# Substitutions in a minibinder against carboxymuconolactone decarboxylase

Target, a bacterial carboxymuconolactone decarboxylase: MPVQLHYYQIAPKAIAAQLGLEQYLTSKDASPHISKTVIELIKIRVSQLNRCAYCIDMHTKDARANGESEQRIFGLTAWKDSPFYTAKERAALAWSEAITTIDSHEHCSTLLETMRNNFDDKTIVDLCIVVCSINNWNRITLAFGADVGSYQVGQFE

Starting binder: SLATIAAQSDDELMKKLKSAEDVFHYFLRAMERGGEGAIAASGEDVDSPAFVDRLLDKNERLMKRFD

Predicted structure:
Amino acid sequence: MPVQLHYYQIAPKAIAAQLGLEQYLTSKDASPHISKTVIELIKIRVSQLNRCAYCIDMHTKDARANGESEQRIFGLTAWKDSPFYTAKERAALAWSEAITTIDSHEHCSTLLETMRNNFDDKTIVDLCIVVCSINNWNRITLAFGADVGSYQVGQFE
Amino acid sequence: SLATIAAQSDDELMKKLKSAEDVFHYFLRAMERGGEGAIAASGEDVDSPAFVDRLLDKNERLMKRFD
């Protein structure tokens, strides 16, 4: 679907706030223990849950460019039964799903214990913000359209 | 990179970027990549609030040139 509302021109300050959140997550002020691998797994999985075709295409291309294996990407939709992910990755994926499809706060509380076994508190908060950020991008993209497949890694270089 | 975007004039960027959508994606991709500890040509920390605010203002200013 083509872009139906050019939200970045119509509400530039709102989109700037979202861009600023993205900048924070890759700044020196964010947790140094969040790997690009974990971020991309989260972004792909959350985009699958929200059925955002544009974001799935973009983040799988980015993950592959950064060395992610095809089998780990293909397996993400069934990650719970797959042996391809580390304990830390599995904790982050479970956490991401719970935040994205909030069914009950008790489920999130239980997963917080699993997160604490794998990450420090700063990292847990920053990972939650990664999940919230990709959910916002998925929702904005779905609400206003996108040219699915147009993204090319390094297209402005 | 964030430092590279800051070093380029608006006119230079307008030669590279052909639409407001291009401007938006260029800045978003740079922010997702991060500064990786880079220092701008001015000597300024690319993660400082003042630098980030100017970069976001530049993004908005460039998008308005396609209005």

All structures and binding effects here are predicted by computation, not measured in a laboratory.

## Step 1: L17F

What would you expect L17F to do to binding, if anything?

Result: It is predicted to strengthen it. This binder loop position touches target F156 before and after, and an aromatic ring may meet that ring better than leucine does. L17F joins the parent sequence, the best design so far.

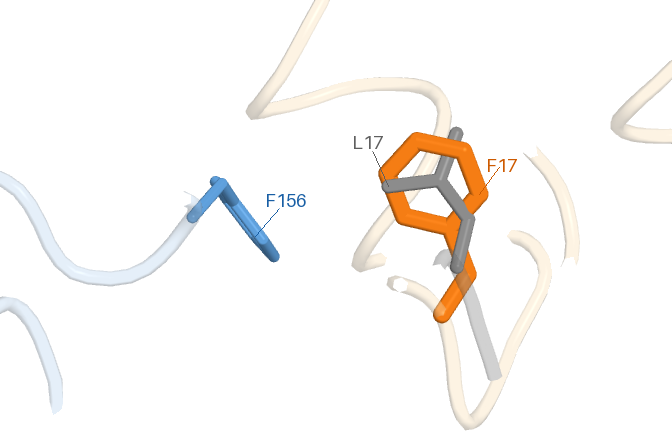
L17F beside target F156, with the old side chain gray, the new one orange and target residues blue. In every panel, a dashed line is a polar contact in that particular model; the description keeps to bonds found in a majority of the models.

## Step 2: F24L

Does F24L make the binder stickier?

Result: No, it is predicted to be less sticky. In binder helix 3, F24 lies against target Y7, Y8, I15, L19 and W137. Leucine loses I15 and W137, probably because it fills less of this hydrophobic pocket. F24 stays.

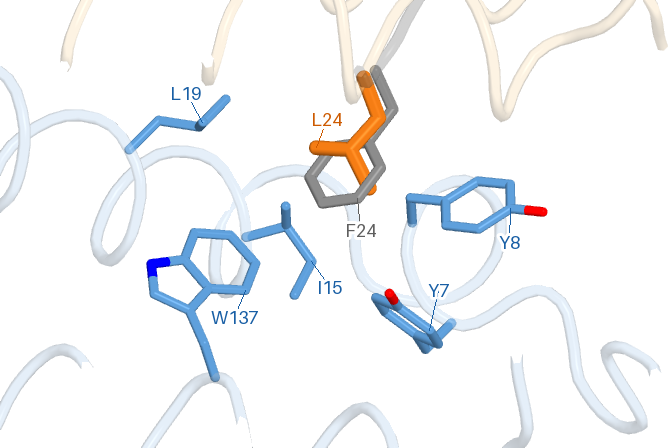
F24L with target Y7, Y8, I15, L19 and W137.

## Step 3: A20D and D45M

Claim: this variant binds better than the parent sequence. Agree or disagree?

Result: Disagree; it is predicted to bind far worse. In the parent, helix 3 residue A20 touches target Q9, and loop residue D45 forms a salt bridge with target K28. The variant cannot be placed reliably. Crowding at 20 or the lost charge at 45 could be responsible; neither substitution is kept.

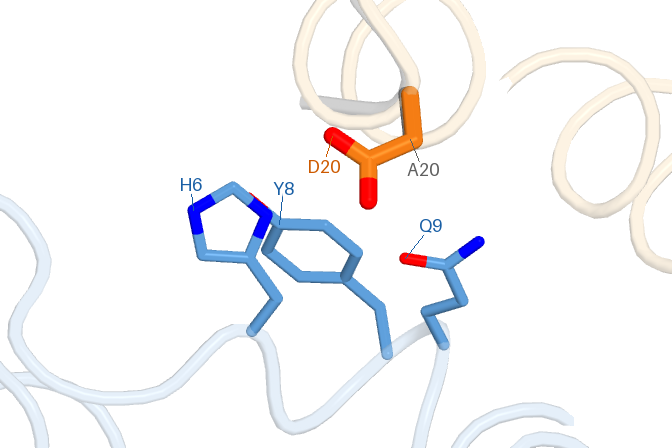
A20D with target H6, Y8 and Q9.

## Step 4: D47S and V52S

Does this pair sacrifice binding strength?

Result: Yes, the predicted loss is large. Binder loop residue D47 hydrogen-bonds to target Q23 and the K28 backbone, and pairs with K28's charge. Serine merely touches K28. In helix 4, S52 adds a hydrogen bond to target Q23, which valine only touched. Losing the aspartate's network may be the main cost, but the effects are inseparable. Both are discarded.

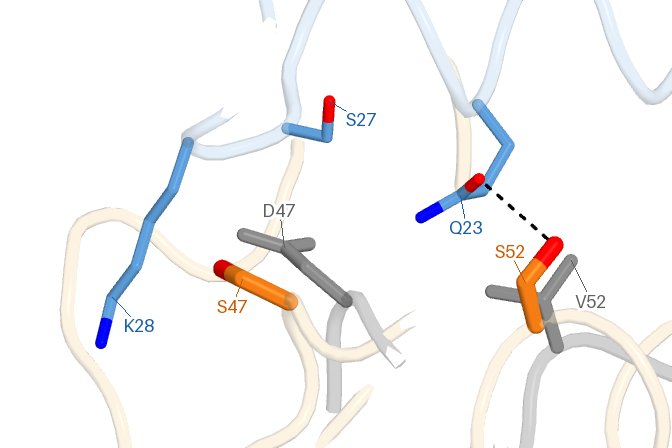
D47S and V52S with target Q23, S27 and K28.

## Step 5: A20F

How should A20F rank against the parent sequence?

Result: Far below it in predicted binding. The ring extends the binder's contact from target Q9 to H6 and Y8, so lost contacts cannot explain this. Together with step 3, it suggests a space suited to a small side chain. A20 stays.

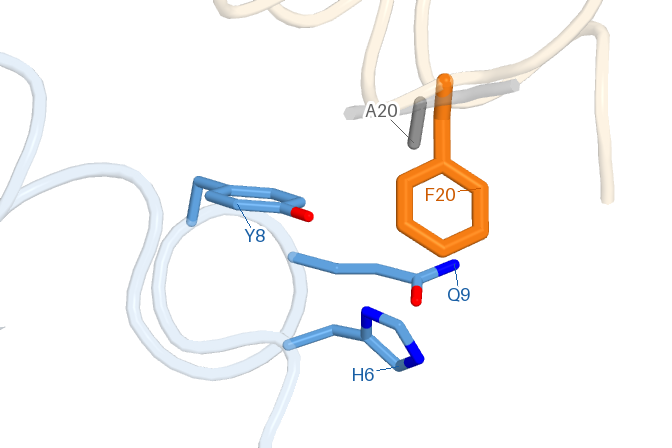
A20F with target H6, Y8 and Q9.

## Step 6: M31L

What would you expect of M31L?

Result: Little change in predicted binding. Leucine keeps this helix 3 position's contact with target Q23 and its backbone hydrogen bond to target T26, which needs no particular side chain. It also reaches target L19, while binder D47 loses its hydrogen bond to Q23. M31 stays.

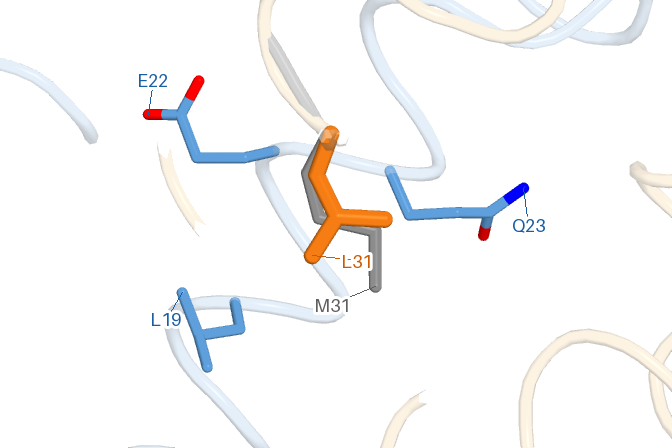
M31L with target L19, E22 and Q23.

## Step 7: Y26H

Does Y26H make the binder stickier?

Result: No, it is modelled as less sticky. Both rings reach target F156 from helix 3, but the smaller, more polar histidine may be a poorer partner for it. Y26 stays.

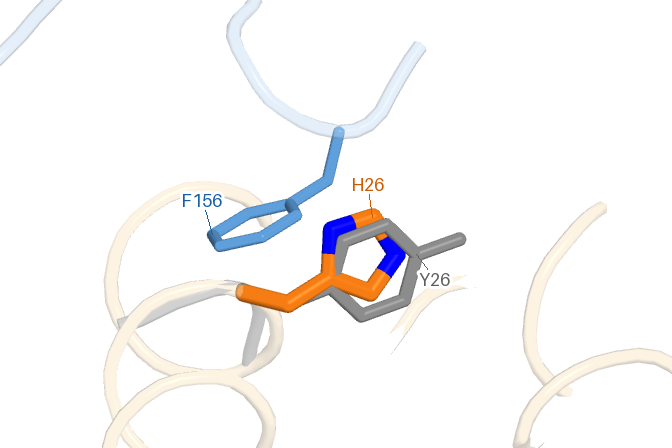
Y26H beside target F156.

## Step 8: R29F and D47G

Claim: this pair improves binding. Agree or disagree?

Result: Disagree; predicted binding is worse. In helix 3, F29 keeps arginine's contacts with target M58 and Y151 and adds Q155 and F156, but loses a salt bridge to target D62. G47 gives up the aspartate's bonds to target Q23 and K28. The added nonpolar contact apparently cannot repay these combined losses, and neither is kept.

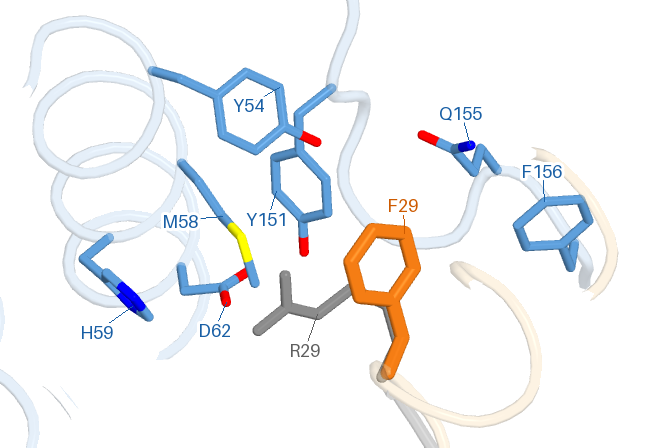
R29F with target residues including M58, D62, Y151 and F156.

## Step 9: N59Y and M63I

Does this pair sacrifice binding strength?

Result: No, predicted strength improves. In binder helix 4, N59 only grazes target L19, whereas tyrosine covers P12, A16 and L19 and hydrogen-bonds to the Y8 backbone. I63 keeps methionine's contact with target Y8 and adds Q9. Fuller coverage of this largely nonpolar surface plausibly helps, though neither substitution can be credited alone. Both join the parent sequence.

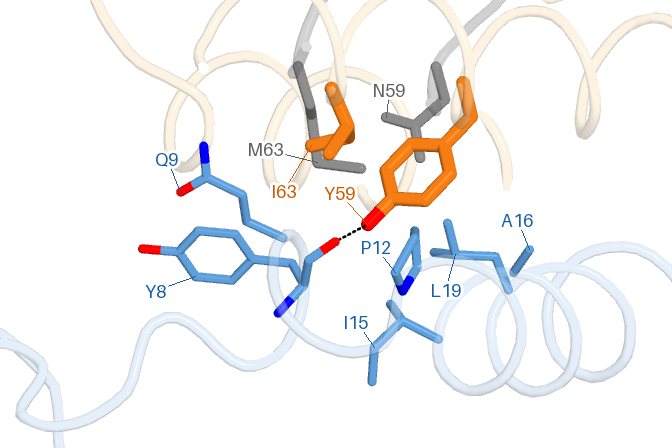
N59Y and M63I with target Y8, Q9, P12, I15, A16 and L19.

## Step 10: E32M

Where should E32M rank against the parent sequence?

Result: About level in predicted binding. In helix 3, E32 forms a salt bridge with target K43 but sits near the like charges of target E22 and D62. Methionine still touches E22 while removing both attraction and repulsion, which may cancel. E32 stays.

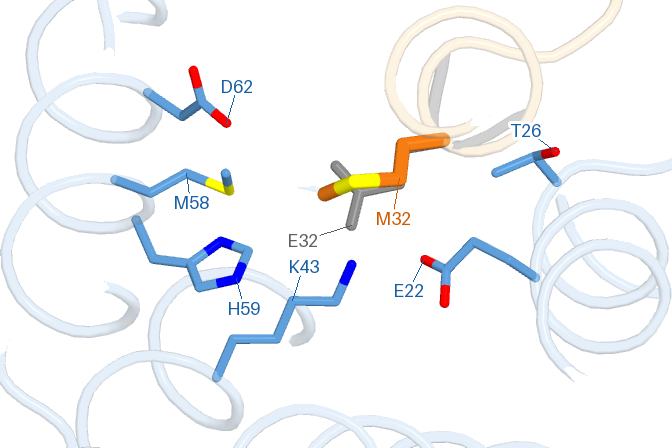
E32M with target residues including E22, K43 and D62.

## Step 11: F66Y

What would you expect F66Y to do?

Result: Next to nothing, by prediction. This helix 4 residue hydrogen-bonds to target Q9 through its backbone either way, and the added hydroxyl finds no target partner. F66 stays.

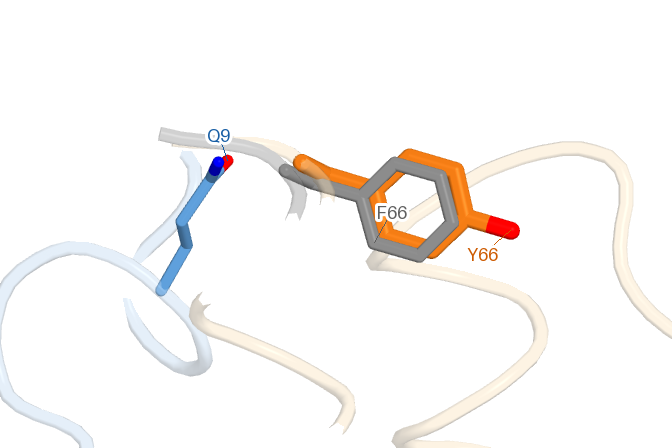
F66Y beside target Q9.

## Step 12: F27R and E32K

Do these substitutions make the binder stickier?

Result: No, it is predicted to be far less sticky. The variant has no trustworthy placement, so its contacts are unknown. In the parent, helix 3 residue F27 only brushes target L19, and E32 pairs with target K43. Lysine might repel K43, or arginine might disturb the binder's own packing. Both are discarded.

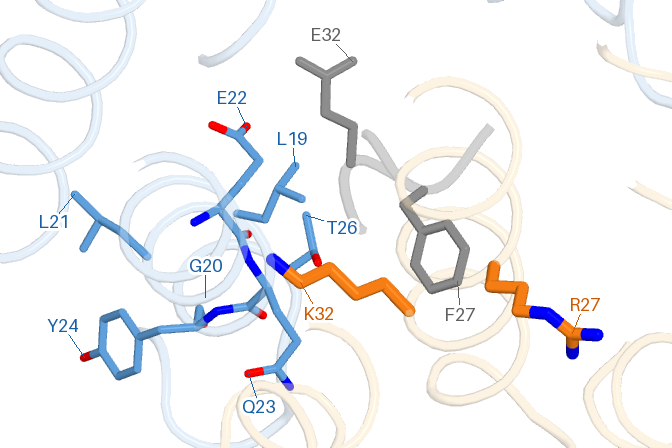
F27R and E32K laid onto the earlier design's pose, with target residues including L19, E22, Q23 and T26.

## Step 13: L56N

Claim: L56N binds better than the parent sequence. Agree or disagree?

Result: Disagree; it is computed to bind worse. In helix 4, L56 rests against target A16, which asparagine hardly reaches, and binder I63 also loses target Y8. A polar amide seems ill suited to this nonpolar spot. L56 stays.

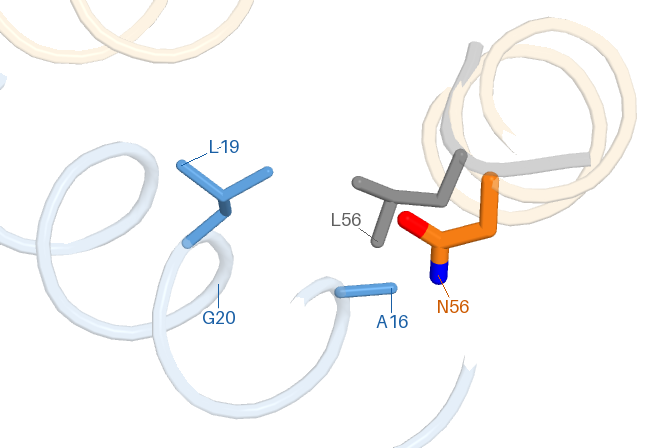
L56N with target A16, L19 and G20.

## Step 14: E21Q

Does E21Q sacrifice binding strength?

Result: No, predicted strength is about preserved. Both similarly shaped side chains lean on target Y8 from helix 3, suggesting that the charge matters little. E21 stays.

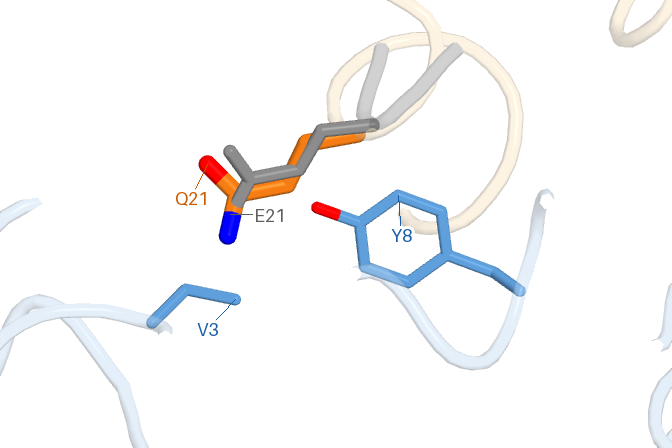
E21Q with target V3 and Y8.

## Step 15: F24R

How should F24R rank against the parent sequence?

Result: Far below it in predicted binding. Arginine gains a hydrogen bond to target Y7 but loses I15 and W137, and binder Y59 loses its hold on target P12 and the Y8 backbone. A charged group probably suits this hydrophobic pocket poorly. F24 stays.

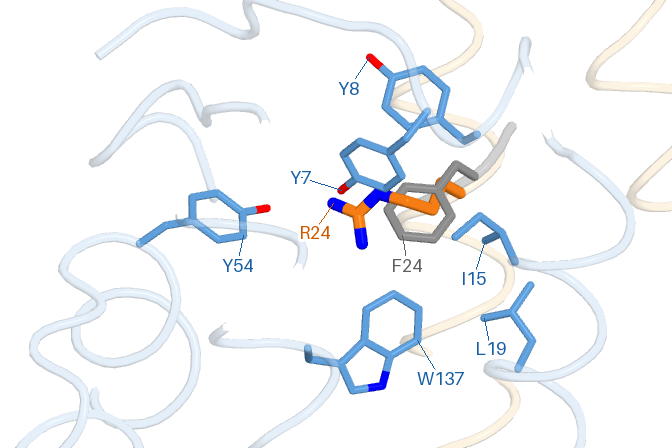
F24R with target Y7, Y8, I15, L19, Y54 and W137.

## Step 16: F24V and E60Q

What would you expect of this pair?

Result: It is predicted to weaken binding. Valine keeps only target Y8 from the pocket, and binder Y59 again loses its P12 and Y8 contacts. In helix 4, Q60 touches target P12, K13 and A16 but gives up glutamate's salt bridge to K13. An underfilled pocket would echo step 2, though either substitution could contribute. Neither is kept.

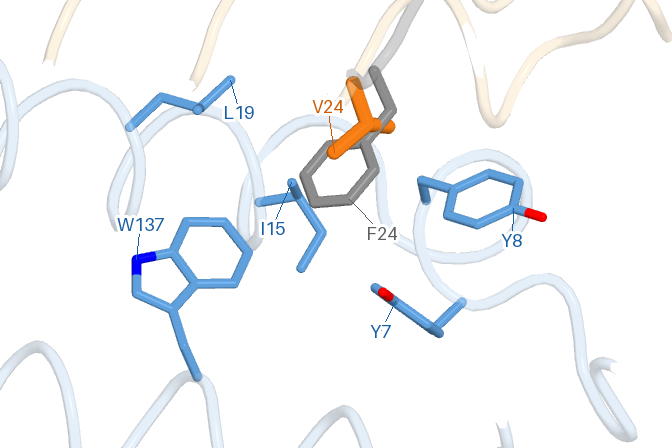
F24V with target Y7, Y8, I15, L19 and W137.

## Step 17: F27Q

Does F27Q make the binder stickier?

Result: No, it is modelled as far less sticky. Both residues only skim target L19, and although binder I63 loses target Y8, the contacts hardly explain so large a drop. The ring may support the binder's own fold, which would also fit step 12. F27 stays.

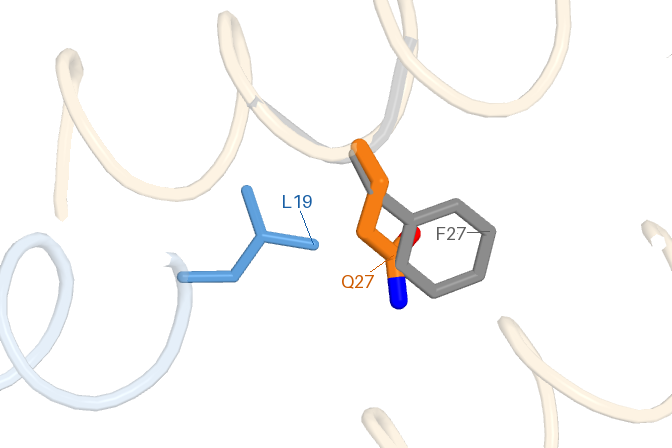
F27Q beside target L19.

## What this target wants

The best design carries L17F, N59Y and M63I, and is predicted to bind far better than the start.

Final binder: SLATIAAQSDDELMKKFKSAEDVFHYFLRAMERGGEGAIAASGEDVDSPAFVDRLLDKYERLIKRFD

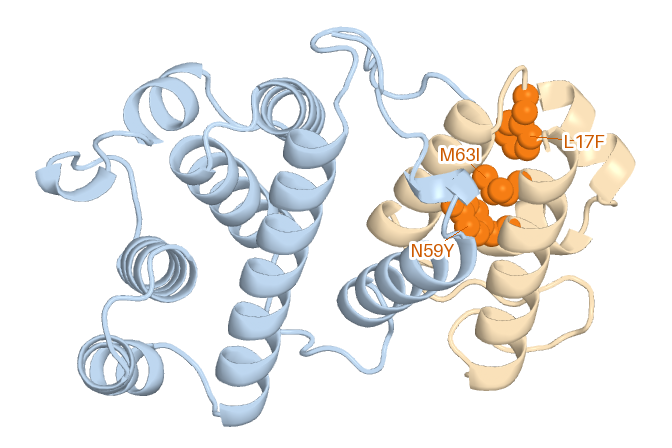
The final complex, with the target pale blue, the binder pale orange and the side chains changed from the start as orange spheres.

The predictions favor aromatic side chains at the main nonpolar sites: binder F24 in the pocket of target Y7, Y8, I15 and W137, and binder F17 and Y26 against target F156. In helix 4, they favor leucine at 56 and the pairing of Y59 with I63, covering the target surface from Y8 to L19.

They also favor keeping binder D45 and D47 beside target K28, R29 near target D62, and E60 beside target K13, although each was changed only alongside another residue. Binder positions 21, 31, 32 and 66 tolerate the single substitutions tried, with no clear predicted gain.

The predictions argue against bulk at binder position 20, a smaller or charged residue at 24, and polar replacements for L56 or F27, even though F27 scarcely meets the target.